# Nanobody designs against a DUF551 domain-containing protein from Enterobacterales

Target sequence: MNWIKTSKKMPPFGQAVLVVYGQHIQKITYEIIHCDNTNELRWFPHNNSDHDSADLETFDYWMPLSALPQPPEE

Starting nanobody, numbered sequentially along the chain: QVQLQESGGGLVQAGGSLRLSCKASGITFSNYLMTWYRQAPGKERELVALIDTEGSAQTVDSVKGRFTISRDNVQNTVYLEMNNLKPEDTAVYYCNAKSLPARLDYWGQGTQVTVSS

All structures and binding effects described here are computed, and none has been measured.

## Design 1: L100K

The starting nanobody is the first template, meaning the best design so far. Its L100, in CDR3, rests against target T6, S7, L56 and E57. What happens with lysine there?

Prediction: The change is very harmful, leaving no reliable model of the complex. Lysine might seem to suit target E57, but the site probably favors leucine's branched, nonpolar shape beside target L56.

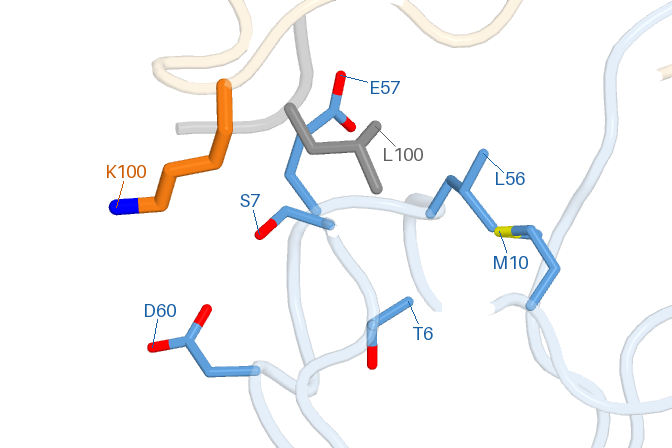
L100K overlaid on the template's pose, with the old side chain gray, the new one orange and target T6, S7, M10, L56, E57 and D60 blue. Only one of the repeated predictions is pictured each time, with dashes for its possible hydrogen bonds; the description keeps to bonds found in a majority of the models.

## Design 2: D52N and E54K

In the binder's CDR2, D52 and E54 both lie against target K8 and K9. D52 also hydrogen-bonds to the backbone of target M10, and E54 shares a backbone hydrogen bond with K8. How do asparagine and lysine fare?

Prediction: Together they are strongly harmful, and the binding position becomes uncertain. Removing two negative charges and adding a positive one likely sits badly with the target's lysines.

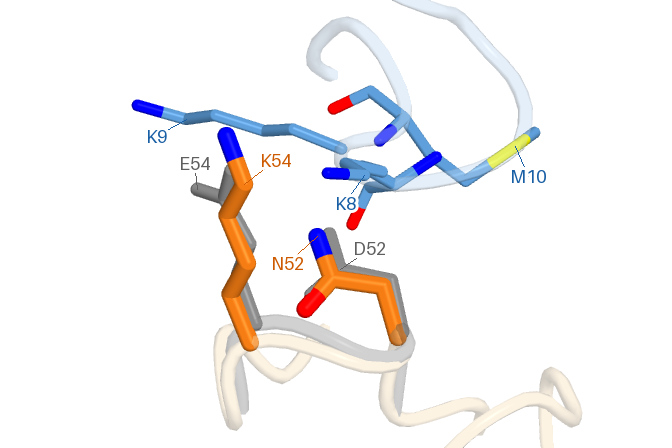
D52N and E54K overlaid on the template's pose, beside target K8, K9 and M10.

## Design 3: D52K and L100F

Binder D52 meets target K8, K9 and M10, while binder L100 covers target T6, S7, L56 and E57. What do lysine at 52 and phenylalanine at 100 do?

Prediction: This pair is very harmful, with no dependable pose. The new lysine may repel the target's lysines, the ring may be too bulky, or both.

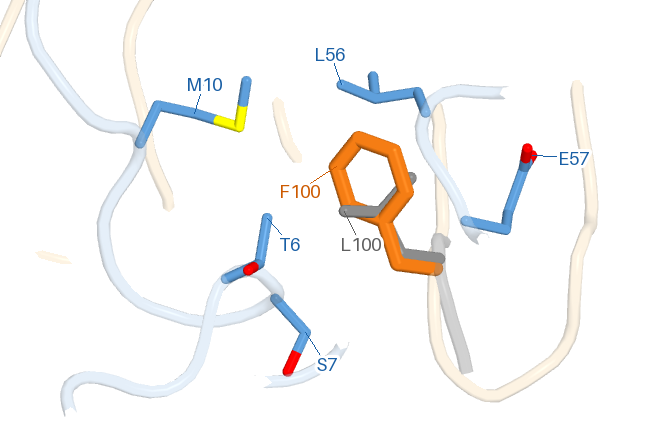
L100F overlaid on the template's pose, near target T6, S7, M10, L56 and E57.

## Design 4: T53V and A102L

Binder T53, in CDR2, hydrogen-bonds to the backbone of target S7 and K8. Binder A102, in CDR3, has no lasting target contact. What follows when both become more hydrophobic?

Prediction: The combination is helpful and becomes the template. V53 rests against target K8 and shares a backbone hydrogen bond with it, while L102 still makes no steady contact. Valine may suit the nonpolar stem of that lysine, though neither change is tested alone.

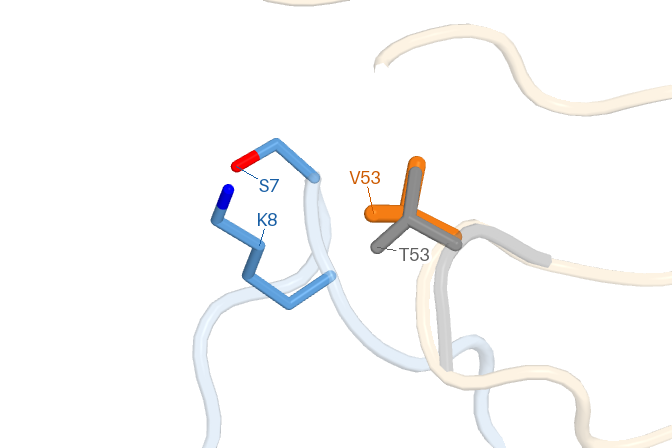
T53V beside target S7 and K8.

## Design 5: A57T

Binder A57 lies in CDR2, without a steady partner on the target. Does threonine make a difference?

Prediction: The change is harmless but brings no clear gain, so the template stays. T57 finds no partner either, which probably explains the neutral result. Elsewhere, binder K98 settles against target L56.

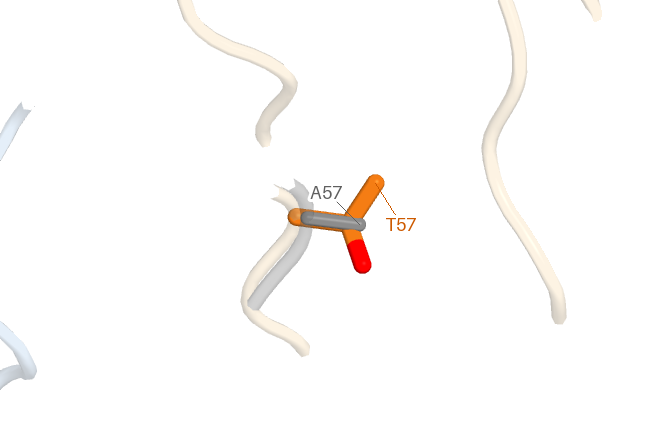
A57T, with no target residue close enough to draw.

## Design 6: F29V and V53P

Binder F29, in CDR1, has no regular contact with the target. Binder V53 touches target K8 and bonds to its backbone. What is the effect of valine at 29 and proline at 53?

Prediction: The pair is harmful and is not kept. P53 touches target S7 and K8 but lacks the backbone bond, V29 makes no steady contact, and binder R45 leaves target N39. Proline has no amide hydrogen to donate, a plausible cause, although F29V could contribute.

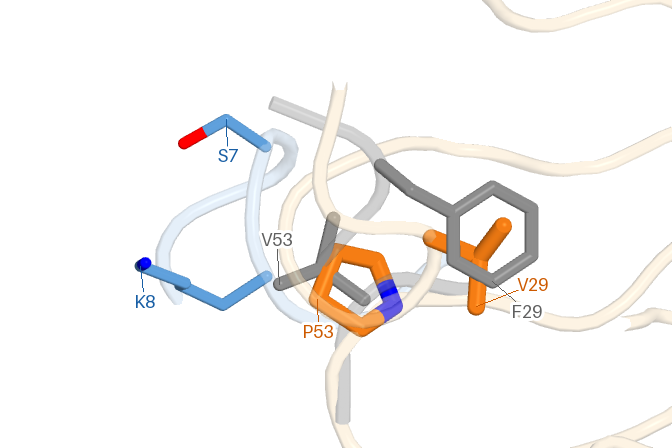
V53P and F29V, with target S7 and K8.

## Design 7: D52S and L100E

In this template, binder D52 touches target K9 and bonds to the M10 backbone. Binder L100 still meets target T6, S7, L56 and E57. How do serine at 52 and glutamate at 100 compare?

Prediction: They are severely harmful in combination, and no convincing pose emerges. Serine gives up a negative charge near target K9, and glutamate brings one near target E57. Either could be responsible.

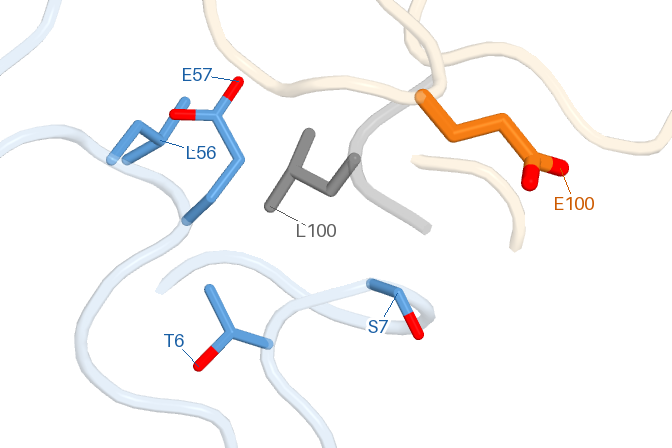
L100E overlaid on the template's pose, near target T6, S7, L56 and E57.

## Design 8: E54Y and K98V

Binder E54 lies along target K8 and K9, with a backbone bond to K8. Binder K98, in CDR3, only grazes target L56. What if tyrosine and valine replace these charged residues?

Prediction: The result is very harmful, and the nanobody cannot be placed with confidence. Losing the acid beside the target's lysines may matter, as may shortening residue 98, but their effects cannot be separated.

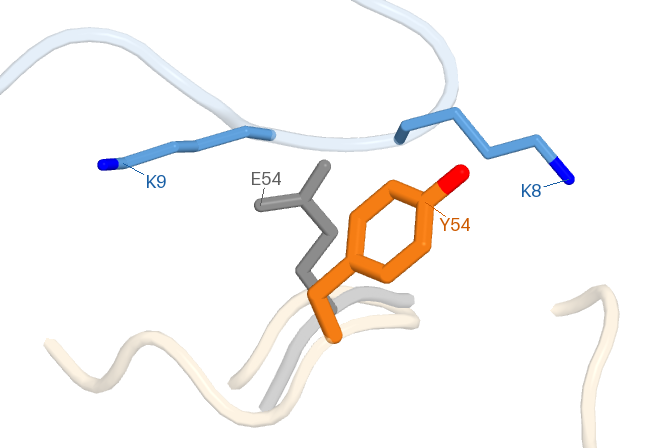
E54Y overlaid on the template's pose, beside target K8 and K9.

## Design 9: S99H

Binder S99, in CDR3, makes no steady contact with the target. What does histidine do here?

Prediction: This change is helpful, and the template now includes it. H99 has no lasting contact either. Binder K98 comes to rest on target L56 and binder R45 leaves target N39, but both shifts also occur in designs that do not improve. The contacts leave the gain unexplained.

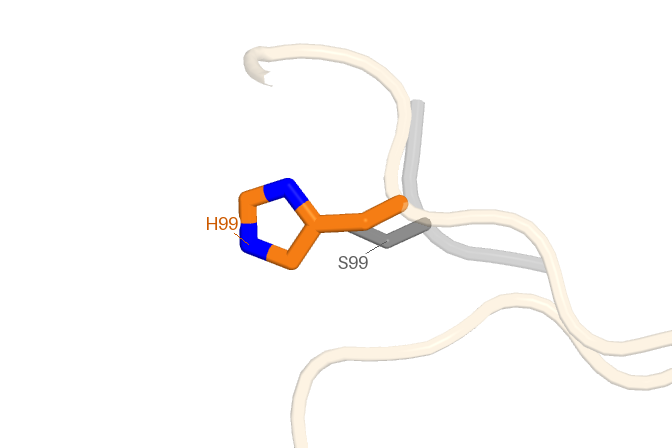
S99H, with no target residue near enough to show.

## Design 10: L33M

Binder L33, in CDR1, sits against target M10. How does methionine, also nonpolar but longer, perform?

Prediction: Methionine is harmful, so leucine stays. M33 still touches target M10, and binder R103 even gains a salt bridge with target D55. The contacts do not account for the loss, though a flexible chain may fit less snugly than a branched one.

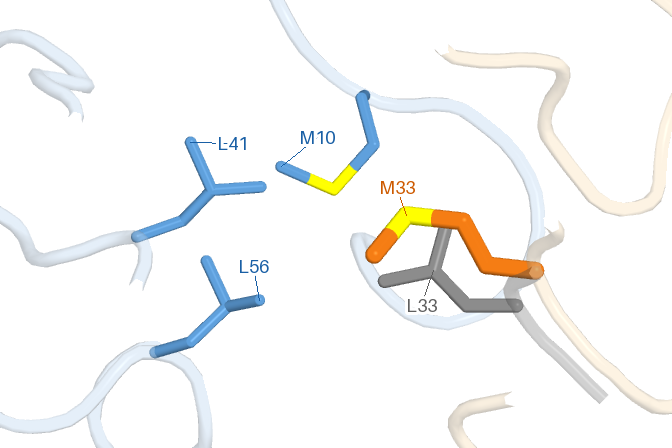
L33M near target M10, L41 and L56.

## Design 11: L33D and V53I

Binder L33 contacts target M10, and binder V53 contacts target K8, including through the backbone. What comes of aspartate at 33 and isoleucine at 53?

Prediction: The two changes are highly harmful together, and no trustworthy pose remains. Burying a charge against the target's nonpolar M10 is a likely cost, but the larger isoleucine may also play a part.

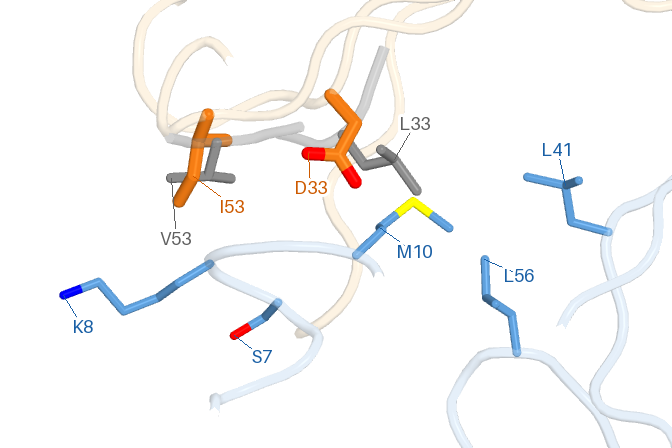
V53I and L33D, with target S7, K8, M10, L41 and L56.

## Design 12: F29V and K98R

Binder F29 has no steady target partner, while binder K98 now leans on target L56. What happens with valine at 29 and arginine at 98?

Prediction: The pair is helpful and forms the new template. R98 keeps the contact with target L56 and adds a salt bridge to target E57, while V29 remains without a partner. Arginine's reach and broad charged tip offer a plausible explanation, but a contribution from F29V cannot be excluded.

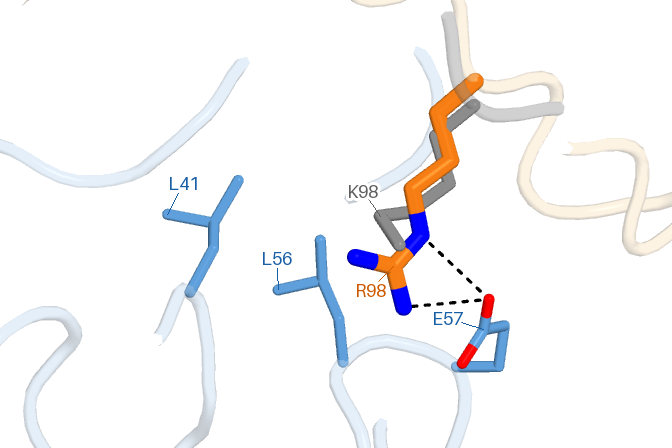
K98R near target L41, L56 and E57.

## Design 13: L50Y and V53Q

Binder L50, in CDR2, nestles among target M10, F13 and L41. Binder V53 holds its place against target K8. How do tyrosine at 50 and glutamine at 53 affect the design?

Prediction: This combination is very harmful, with no well-defined binding position. Tyrosine may crowd the hydrophobic patch, and glutamine may suit target K8 less well than valine does.

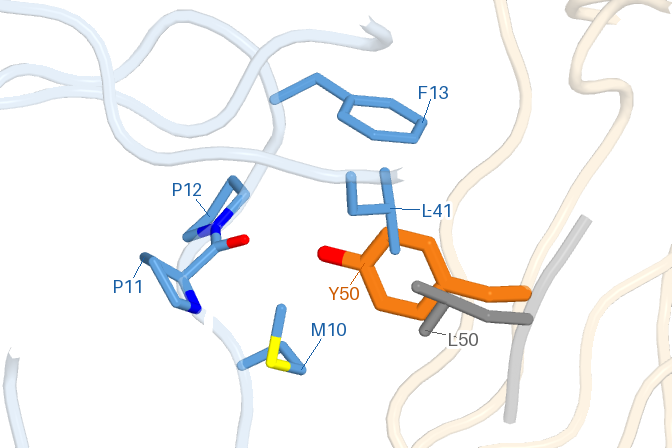
L50Y near target M10, P11, P12, F13 and L41.

## Design 14: L50N and R103H

Binder L50 contacts target M10, F13 and L41, and binder R103, in CDR3, lies against target E57. What do asparagine at 50 and histidine at 103 bring?

Prediction: Their joint effect is strongly harmful. N50 loses target M10 and only brushes F13 and L41, while H103 still touches target E57. In the binder's framework, L47 gains contact with target H34 but loses its backbone bond to target T38, and E44 loses its hydrogen bond to target N39. A small polar residue probably covers the hydrophobic patch poorly, though losing arginine's charge may also count.

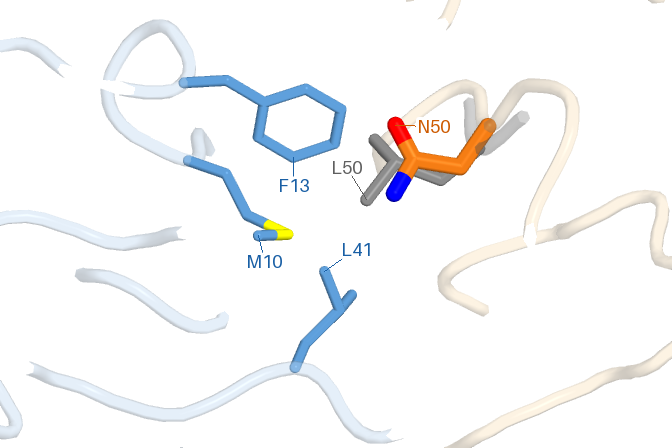
L50N near target M10, F13 and L41.

## Design 15: D52W

Binder D52 touches target K9 and hydrogen-bonds to the backbone of target M10. What does tryptophan do in its place?

Prediction: Even alone, this change is very harmful and leaves the pose unresolved. The large, neutral ring probably cannot reproduce aspartate's hydrogen bond or its attraction to nearby lysines. That reading also fits the earlier replacements, all of which remove the acid.

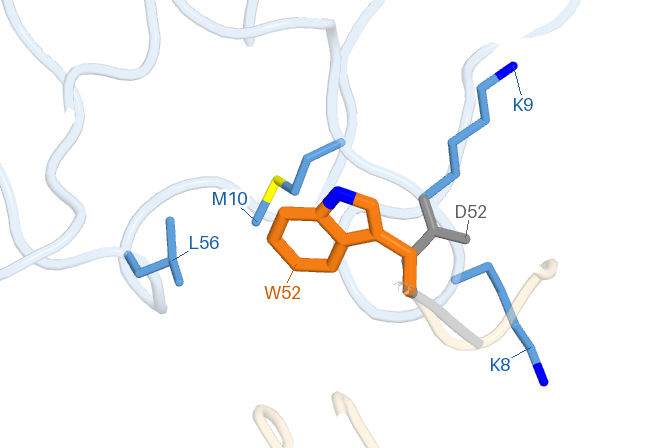
D52W near target K8, K9, M10 and L56.

## Design 16: T59I

Binder T59, in CDR2, makes only glancing contact with target F13. How does the more hydrophobic isoleucine fare?

Prediction: Isoleucine is harmful and is set aside. It gains no firmer contact with target F13, and binder L47 loses its backbone bond to target T38. The change may disturb the neighboring framework without adding useful packing.

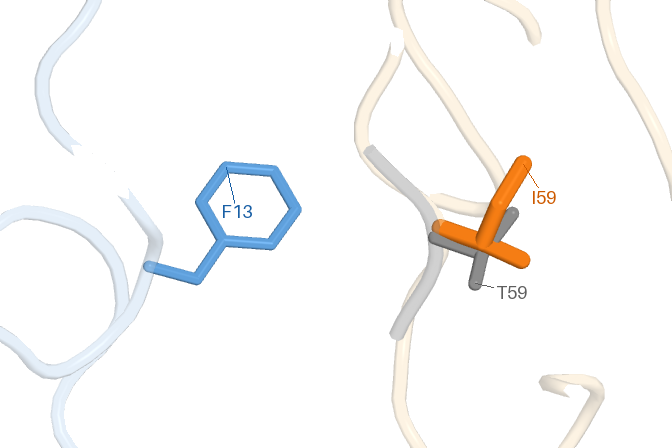
T59I beside target F13.

## Design 17: V53I and E54R

Binder V53 and E54 both touch target K8 and bond to its backbone, and E54 also meets target K9. What results from isoleucine at 53 and arginine at 54?

Prediction: The pair is severely harmful, giving no credible pose. Arginine probably repels the target's lysines, although isoleucine's share of the loss is unknown.

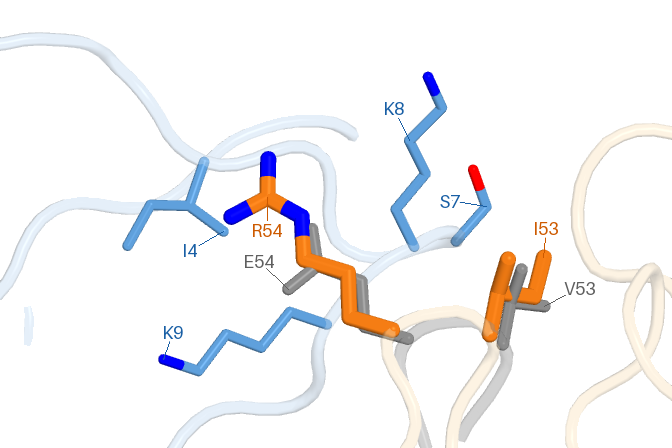
E54R and V53I near target I4, S7, K8 and K9.

## The final design

Design 12 is the best overall, carrying F29V, T53V, K98R, S99H and A102L. It is predicted to be a large improvement on the start, with moderate confidence in the modelled interface.

Final sequence: QVQLQESGGGLVQAGGSLRLSCKASGITVSNYLMTWYRQAPGKERELVALIDVEGSAQTVDSVKGRFTISRDNVQNTVYLEMNNLKPEDTAVYYCNARHLPLRLDYWGQGTQVTVSS

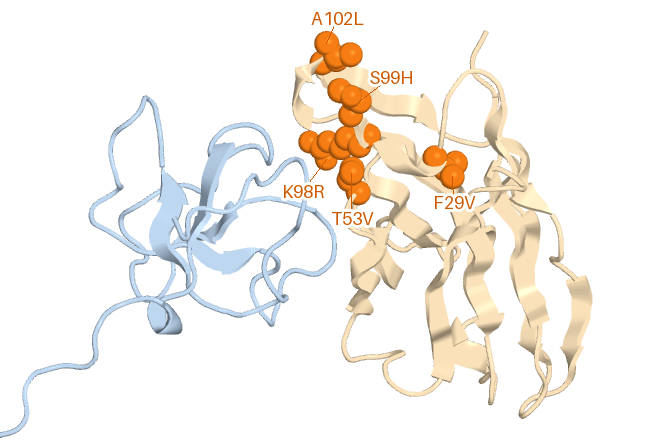
The final complex, with the target pale blue, the binder pale orange and side chains that differ from the start as orange spheres.

## What this target wants from a binder

Along target K8 to M10, the predictions favor aspartate at binder position 52, valine at 53 and glutamate at 54, with backbone bonds to K8. Every design that removes either acid is predicted to be very harmful, although only D52W is tested alone. Positive charges here, and proline at 53, appear best avoided.

On the hydrophobic patch of target M10, F13 and L41, the models favor leucines at binder 33 and 50, and even methionine at 33 is disfavored. The unvaried L47 and Q58 extend this part of the binder, Q58 bonding to the backbone of target P11 and F13. Binder E44, E46 and L47 supply hydrogen bonds around target T38 and N39.

Near target L56 and E57, the predictions favor leucine rather than a charged residue at binder 100, flanked by the arginines at 98 and 103. They also prefer histidine to serine at binder 99 and threonine to isoleucine at 59, so positions with little direct contact can still matter.